# Substitutions in a nanobody against a type II secretion protein E domain

The surface this nanobody covers is a largely hydrophobic patch of beta strands, bordered by helices and loops that carry charged residues. It belongs to a bacterial type II secretion system protein E domain-containing protein from Pseudomonadota. All structures and binding effects described here are computed, not measured.

Target sequence: MTGHQVFSTLHTNSALGAFPRLLDIGVLPDIMAGNIIGVIAQRLVRMLCVHCKEAYAPTPEERQVLGAAGAKTSYIYSAVGCARCGNKGYKGRCAVMELLVMDSDLDELVARRATARELRAAAFANDFRPLAEEGIARVLDGTTNLAEVARAIDLTGRVS

Starting nanobody: EVQLVESGGGLVQAGGSLRLFCAASGFTFSDYFMAWLRQAPGKRREWVALIIPDGRPYYAKSVKDRFTISRDNAKNTVSLQMNSLKPEDTAIYFCAKIEIEGGRMSASWGQGTQVTVSS

Predicted starting complex, target first:
């Protein structure tokens, strides 16, 4: 059995999506005092069992979700199940994290109450990696699979 | 009681190197994000580097490729190797334990160690 159905529901993104609200609802004084160094969103995904996971070539649909890295990827991994993982195919969990760390550019934008659009642009200009990209990285390195990432992380922008 | 004790600061010439150390106690060190912050005279405290429990580091743009954060979970220590130091790096450097609450990362820090970079 190959090619499990990858996406069933949309999930809410991400510290960046909540960022303007956090700035408006009373965290600004803590930012100005240097007490808040950033915003994090975190999702737990199950890790594939290292004893029974199986490599396979991604389907065309999976390659679209994987993005530019998907064009170059020979294999990703599926969950199988064995005695060591209780036939679940997974053992343990890892965090997929989106970190938005304040820097001088972001501090200035916050101080002048810049729009959510401006804040997003500044974050992406400074090597910000959204949850989806972090999740895909864990699929590509064999830690987990697309089913787990899709369950926990909004991949909508990558399916079309 | 949470304790964070910084050391290794001092005076160094521009272009030089310095290694800071932080000894942590009073909490389950291996479960927490740790960071280095700094505060120059007349400026706000800013983050410098962050390291999460699995060892992945994150750096402020101004120090990326010059500074290296590391942690030793067996010794409950965090280090900051600072290379190619510039006068602009002059500050009090603080070791910080990172609290996460509702997606916000906030810091509680030690007393700090002075780093002075002369031109």
């Amino acid at each position: 059995m190959t090619g499990h159905q990858v996406f069933s529901t949309l999930h809410t993104n991400s510290a960046l999506g909540a960022f303007p609200r956090l700035l408006d609802i009373g965290v600004l004084p803590d930012i100005m005092a240097g007490n808040i160094i950033g915003v994090i969103a975190q999702r737990l995904v199950r890790m594939l069992c290292v004893h029974c996971k199986e490599a396979y070539a991604p389907t065309p649909e999976e390659r679209q979700v994987l993005g530019a890295a998907g064009a170059k990827t020979s294999y990703i991994y599926s969950a199988v199940g064995c005695a060591r993982c209780g036939n679940k195919g997974y053992k343990g969990r890892c965090a997929v994290m989106e970190l938005l760390v304040m820097d001088s550019d972001l501090d200035e934008l916050v101080a002048r109450r810049a729009t959510a659009r401006e804040l997003r642009a500044a974050a992406f200009a400074n090597d910000f990696r959204p949850l989806a990209e972090e999740g895909i990285a864990r699929v590509l390195d064999g830690t987990t699979n697309l089913a787990e990432v899709a369950r926990a992380i909004d991949l909508t922008g990558r399916v079309s | 009681e949470v304790q964070l004790v910084e050391s290794g600061g001092g005076l160094v010439q521009a272009g030089g190197s310095l290694r800071l150390f932080c000894a942590a106690s009073g909490f389950t060190f291996s479960d927490y994000f740790m960071a280095w912050l700094r505060q120059a005279p007349g400026k706000r405290r800013e983050w410098v580097a962050l390291i999460i429990p699995d060892g992945r580091p994150y750096y402020a743009k101004s120090v990326k490729d010059r500074f290296t954060i590391s942690r030793d979970n067996a010794k409950n220590t965090v280090s900051l190797q600072m290379n190619s130091l510039k006068p602009e790096d002059t500050a009090i450097y603080f070791c910080a334990k990172i609290e996460i609450e509702g997606g916000r990362m906030s810091a509680s820090w030690g007393q700090g160690t002075q780093v002075t970079v002369s031109s």

Numbering is sequential along each chain rather than by an antibody scheme. Each round alters the template, meaning the best nanobody so far, so substituted residues are always the binder's.

## Round 1: Ser106 to Thr and Ala107 to Lys

In CDR3, Ser106 rests against target Ile36, and Ala107 makes a backbone hydrogen bond with target Asn35. Should both substitutions be adopted, the target is predicted to be held more weakly. No reliable pose emerges, and the two effects cannot be separated. The template stays.

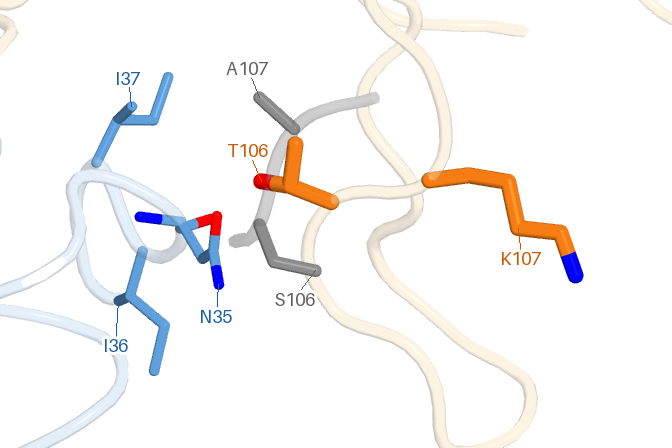
Ser106 to Thr and Ala107 to Lys are overlaid on the template's pose, with old side chains gray, new ones orange, and target Asn35, Ile36 and Ile37 blue. Each close-up shows one of several predicted models, with close polar atoms joined by dashes; the text counts only contacts that most of the models share.

## Round 2: Gly103 to Met

Gly103 in CDR3 hydrogen-bonds to the backbone of target Ile40. Against the template, methionine likely ties on predicted binding, and it is not kept. It retains the bond and touches target Val39, Ile40 and Ala41, but the pose shifts and other CDR3 contacts disappear, perhaps cancelling the benefit.

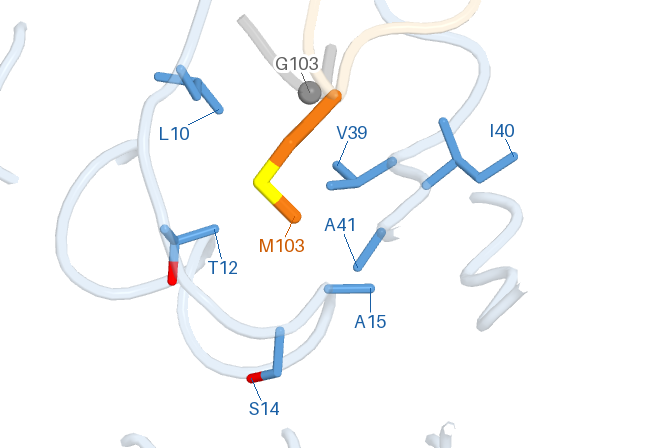
Gly103 to Met is shown with target Val39, Ile40 and Ala41.

## Round 3: Ala107 to Lys

Ala107, the backbone partner of target Asn35, now changes alone. When binding is modelled, the result is a loss relative to the template. The variant has no dependable pose, but a long, charged side chain may disturb the backbone pairing. Lysine alone could account for round 1.

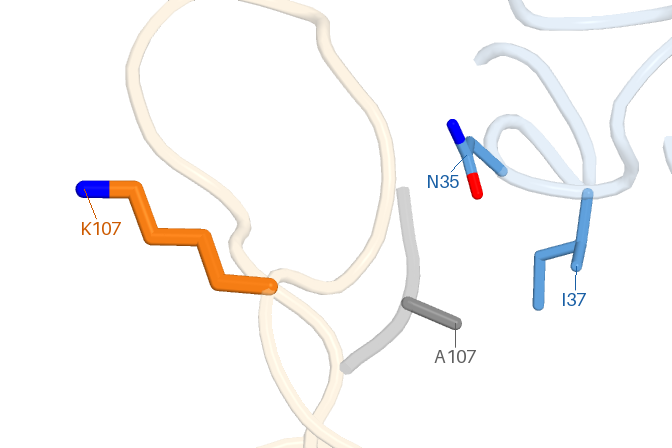
Ala107 to Lys is overlaid on the template's pose beside target Asn35 and Ile37.

## Round 4: Tyr58 to Phe

Tyr58 in CDR2 lies against target Leu99. Should phenylalanine be adopted, the target is expected to be held about equally tightly. The ring still meets that leucine, suggesting the hydroxyl adds little. Tyrosine stays.

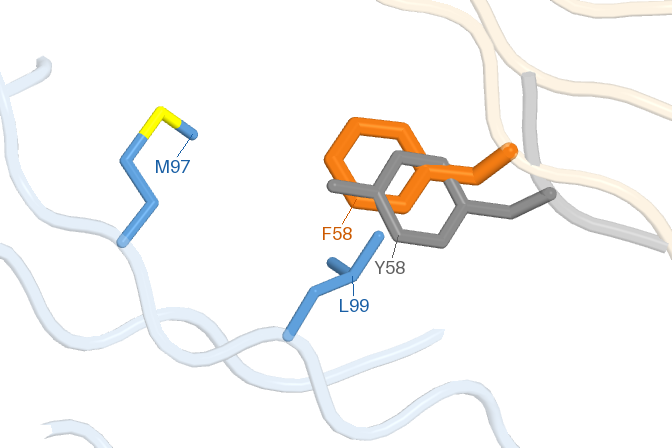
Tyr58 to Phe appears beside target Met97 and Leu99.

## Round 5: Arg56 to Met

Arg56 in CDR2 sits near another positive charge, target Arg138. Against the template, methionine comes out level in computed binding. It finds no stable partner, although binder Ile100 gains contact with target Leu10. The repulsion is probably a small cost, and arginine remains.

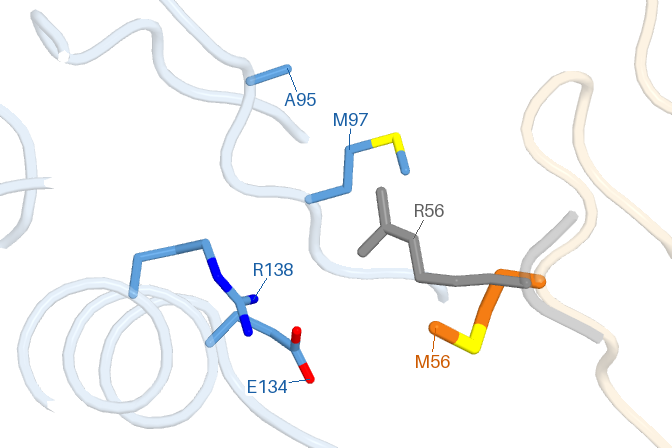
Arg56 to Met is drawn with target Glu134 and Arg138.

## Round 6: Phe33 to Ile and Ala107 to Tyr

Phe33 in CDR1 touches target Ile40 and Met97, while Ala107 pairs with target Asn35. Modelling this variant's binding gives a large loss relative to the template. No convincing pose is found. Extra bulk at 107 would fit the lysine result, but either substitution could be responsible.

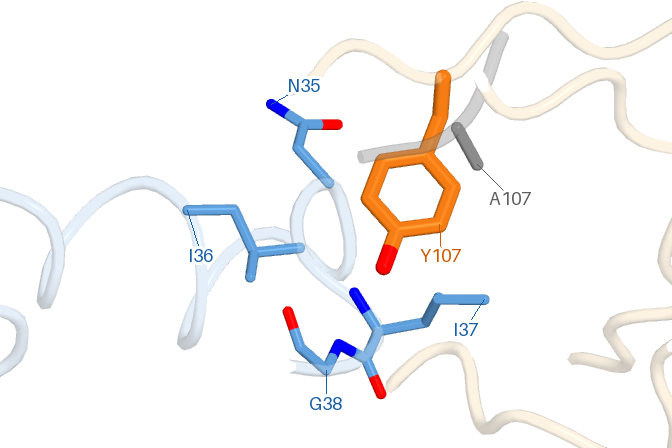
Ala107 to Tyr is overlaid on the template's pose along target Asn35 through Gly38.

## Round 7: Met105 to Tyr

Met105 in CDR3 forms backbone hydrogen bonds with target Ile37 and Gly38, and nestles against target Gly38, Ile40 and Leu99. Should tyrosine replace it, the predicted hold on the target is far weaker. The nanobody can no longer be placed reliably. A rigid ring with a polar tip probably fits poorly where flexible methionine follows the hydrophobic surface.

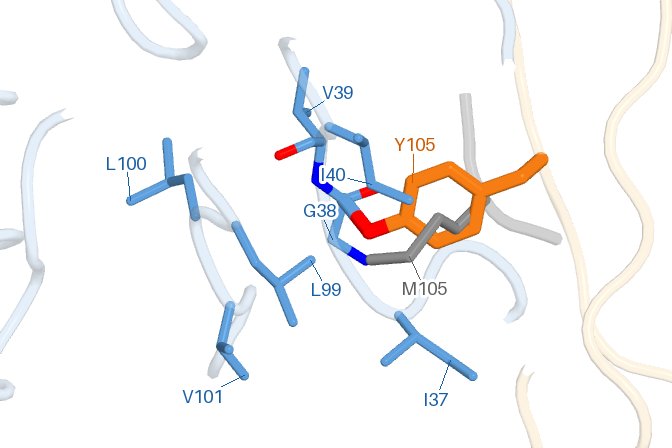
Met105 to Tyr is shown among target Gly38, Ile40 and Leu99.

## Round 8: Phe33 to Met and Met105 to Ile

Both original residues touch target Ile40, with Phe33 also reaching target Met97 and Met105 target Leu99. Against the template, the pair likely loses on modelled binding. In a different pose, Met33 meets target Met97, while Ile105 lies on target Phe7, Ser8 and Ile40 without the former backbone bonds. Branching near the backbone may hinder that pairing, though neither substitution is tested alone.

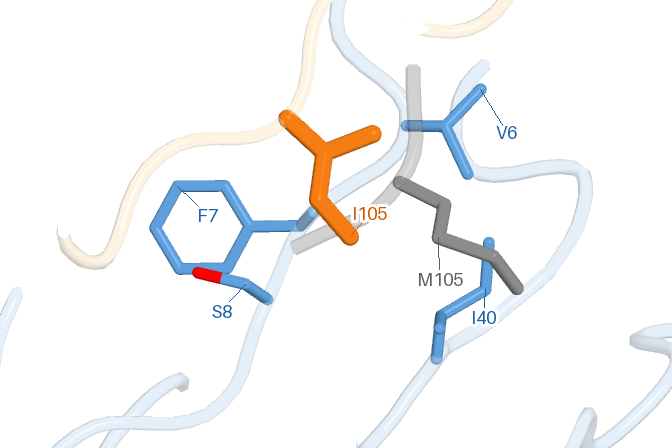
Met105 to Ile appears with target Phe7, Ser8 and Ile40, the template overlaid on the variant's pose.

## Round 9: Ala35 to Trp

Ala35 in CDR1 has no lasting contact with the target. Binding is computed for the tryptophan variant, and the result is far below the template. There is no trustworthy pose to explain this. One possibility is that the large ring crowds the nanobody's own binding loops.

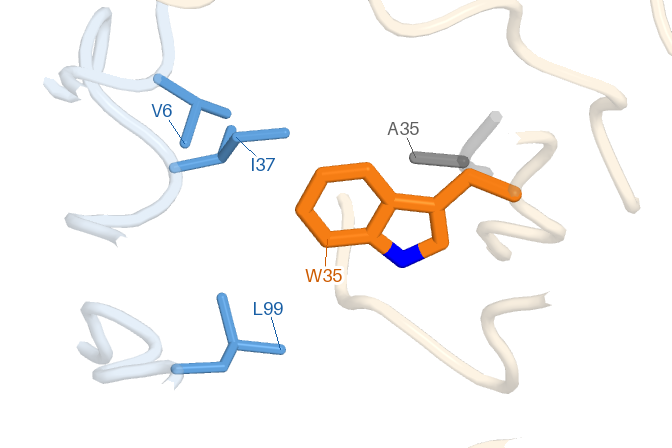
Ala35 to Trp is drawn with target Val6, Ile37 and Leu99.

## Round 10: Met105 to Phe

Met105 bonds to the target strand at Ile37 and Gly38 and reaches across to target Leu99. Should phenylalanine be adopted, the target is expected to be held more weakly. The pose shifts, and the ring lies along target Ile37 through Ile40 without those bonds or the leucine contact. Tyrosine's hydroxyl is therefore probably only part of the problem in round 7, since a bare ring also seems ill suited.

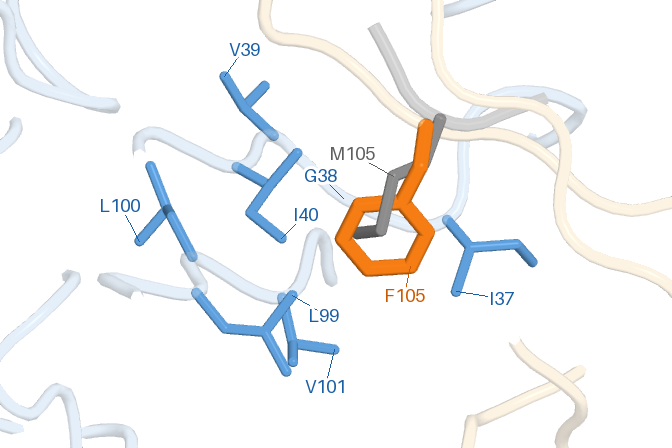
Met105 to Phe is shown with target Ile37 through Ile40 and Leu99.

## Round 11: Gly103 to Met and Arg104 to Ile

Gly103 pairs with target Ile40, and its CDR3 neighbour Arg104 leans on target Leu22 and Val27. Against the template, this pair likely wins on predicted binding, and both substitutions are carried forward.

Met103 keeps the backbone bond and touches target Ser14, Ala18, Val39, Ile40 and Ala41. Ile104 meets target Phe7, Leu22 and Ile36, while binder Leu50 loosens from target Leu99. Since Met103 alone only ties, Ile104 appears to make the difference, by itself or in partnership. These nonpolar surroundings plausibly suit isoleucine better than charged arginine.

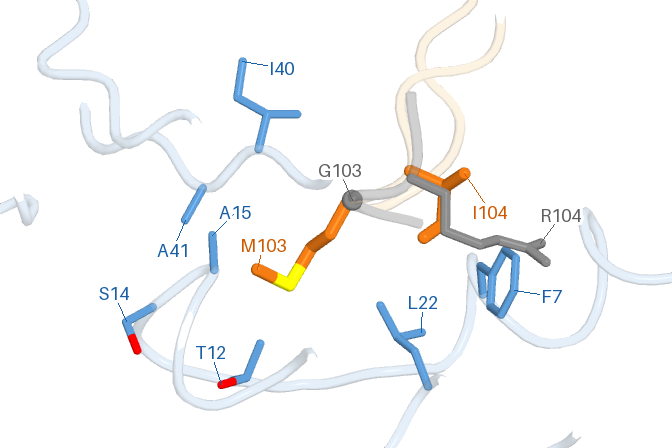
Gly103 to Met and Arg104 to Ile appear with target Phe7, Ser14, Leu22 and Ile40.

## Round 12: Glu101 to Arg and Met103 to Gly

Glu101 in CDR3 only grazes target Phe7, whereas Met103 has the broad contacts just described. When binding is modelled, the result is rough parity, so the template stays. The pose shifts, Arg101 has no regular partner, and Gly103 keeps only the backbone bond. This suggests that Ile104 supplies most of the preceding gain.

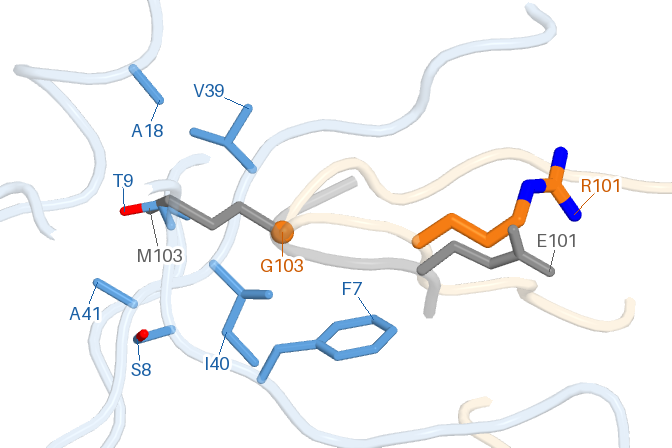
Glu101 to Arg and Met103 to Gly are drawn with target Phe7, Ala18 and Ile40.

## Round 13: Glu99 to Ser and Glu101 to Arg

Glu99 in CDR3 makes no persistent target contact, and Glu101 brushes target Phe7. Should both be replaced, the predicted grip is about the same. Neither new residue engages the target, which may explain why so large a charge change is tolerated. Binder Met105 adds contact with target Val39, but the template is unchanged.

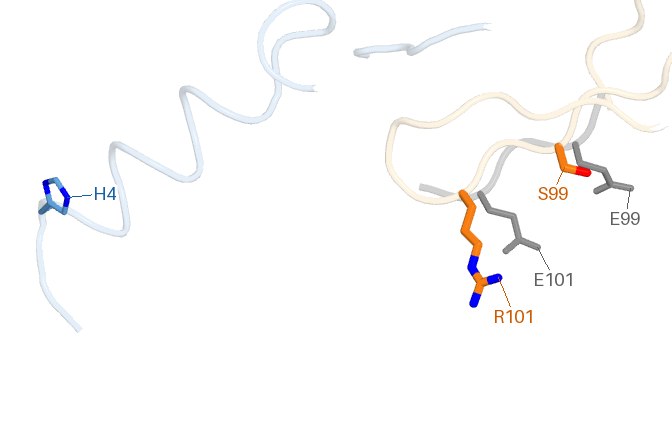
Glu99 to Ser and Glu101 to Arg are shown with target His4.

## Round 14: Phe33 to Leu and Glu101 to Asp

Phe33 rests on target Ile40 and Met97, and Glu101 skims target Phe7. Against the template, the pair is predicted to win on binding, and both are kept.

Leu33 touches only target Met97, and Asp101 has no consistent partner. The new contacts arise in CDR2: Arg56 lies against target Arg138, while the Pro57 backbone hydrogen-bonds to target Arg129 and Tyr58 leans on it. A smaller residue at 33 may let CDR2 settle closer, but the credit cannot be divided between the substitutions.

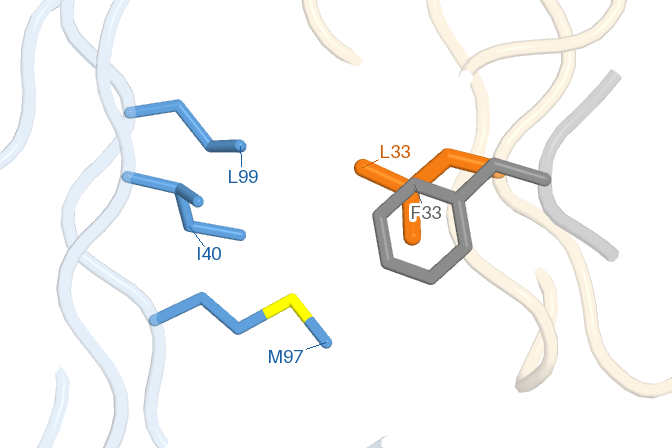
Phe33 to Leu appears beside target Ile40, Met97 and Leu99.

## Round 15: Met103 to Gly and Ala107 to Lys

Met103 now touches target Ala18, Val39 and Ala41, and Ala107 still pairs with target Asn35. Computed binding for this variant shows a large loss relative to the template. The pose shifts, Gly103 retains only its backbone bond, and Lys107 trades its bond for contact with target Ile37. CDR2 also loses hydrogen bonds to target Ala95 and Arg129. Rounds 3 and 12 make lysine the likelier cause.

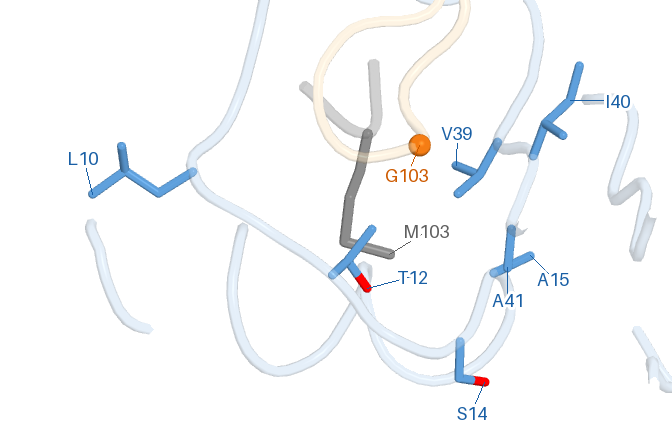
Met103 to Gly is drawn with target Val39, Ile40 and Ala41.

## Round 16: Leu50 to Ile

Leu50 in CDR2 scarcely reaches target Leu99 and Val101. Should isoleucine be adopted, the target is predicted to be held more tightly, and this variant becomes the template. Ile50 sits against both residues. Moving the branch point apparently improves the fit without adding bulk.

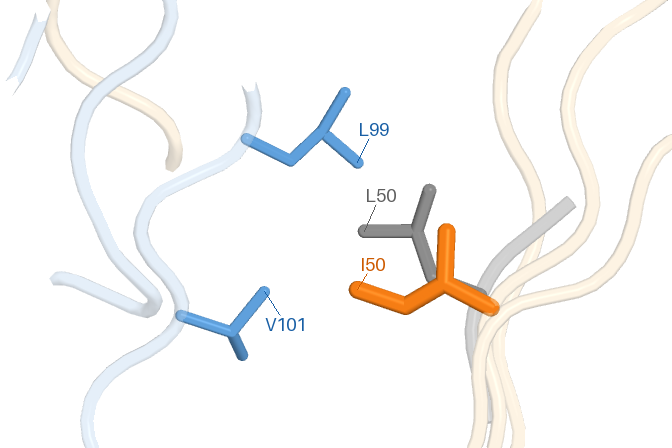
Leu50 to Ile is shown with target Leu99 and Val101.

## Round 17: Ile50 to Leu and Met105 to Phe

Ile50 covers target Leu99 and Val101, while Met105 contacts target Ile37 through Ile40 and Leu99. Against the template, the pair likely loses heavily on modelled binding. In a shifted pose, both new residues make only glancing contact, and the backbone bonds at 105 vanish, as do salt bridges to target Glu134 and Asp127. Rounds 10 and 16 suggest that both substitutions contribute.

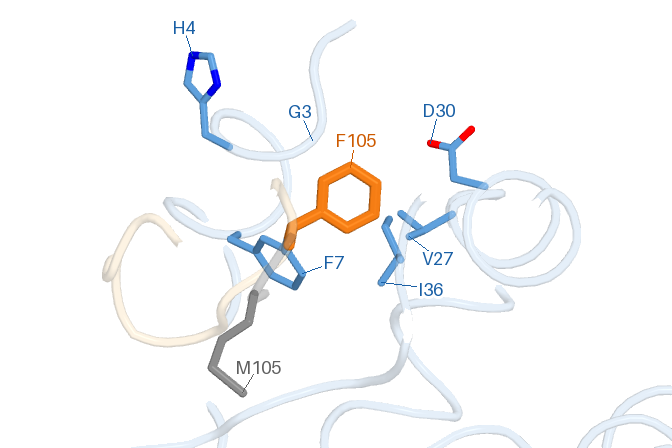
Met105 to Phe appears with target Phe7, Val27 and Ile36, the template overlaid on the variant's pose.

## The resulting design and what the target wants

The best design is the template from round 16, predicted to bind far better than the start. It carries Phe33 to Leu, Leu50 to Ile, Glu101 to Asp, Gly103 to Met and Arg104 to Ile.

Final nanobody: EVQLVESGGGLVQAGGSLRLFCAASGFTFSDYLMAWLRQAPGKRREWVAIIIPDGRPYYAKSVKDRFTISRDNAKNTVSLQMNSLKPEDTAIYFCAKIEIDGMIMSASWGQGTQVTVSS

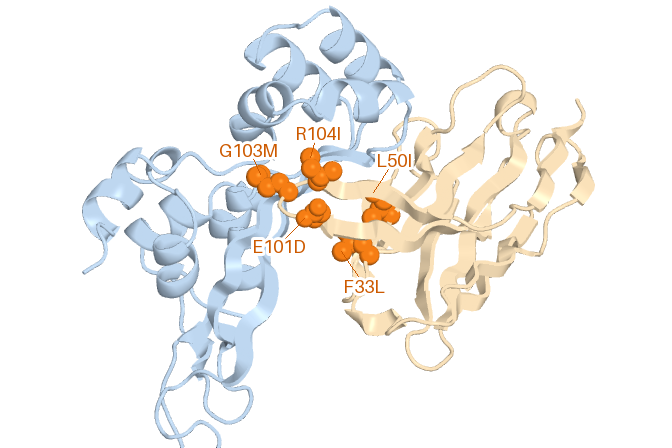
The whole complex shows the target in pale blue and the nanobody in pale orange, with substituted side chains as orange spheres.

The predictions favor a CDR3 whose backbone pairs with the target strand from Ile37 to Ile40, through binder positions 103 and 105. Flexible, unbranched methionine is the best residue tried at 105. Position 104 favors nonpolar isoleucine against target Leu22 and Ile36, while 103 accepts methionine or glycine.

Target Met97, Leu99 and Val101 call for well-fitted hydrophobic partners, supplied by binder Leu33, Trp47, Ile50, Ile52 and an aromatic ring at 58. The preference for Ile50 is shown on its own, whereas Leu33 is supported only alongside Asp101. Around the rim, binder Arg44, Arg56, Lys61 and Lys64 form modelled salt bridges with target Asp107, Glu134, Asp105 and Asp127, respectively, though no round establishes their individual worth.

The predictions argue against aromatic rings at binder position 105, tryptophan at 35 and lysine at 107, and less certainly against isoleucine at 105 and tyrosine at 107. Charge at 99 and 101 seems to matter little. Overall, they favor refining the hydrophobic fit while leaving CDR3 paired with the target strand.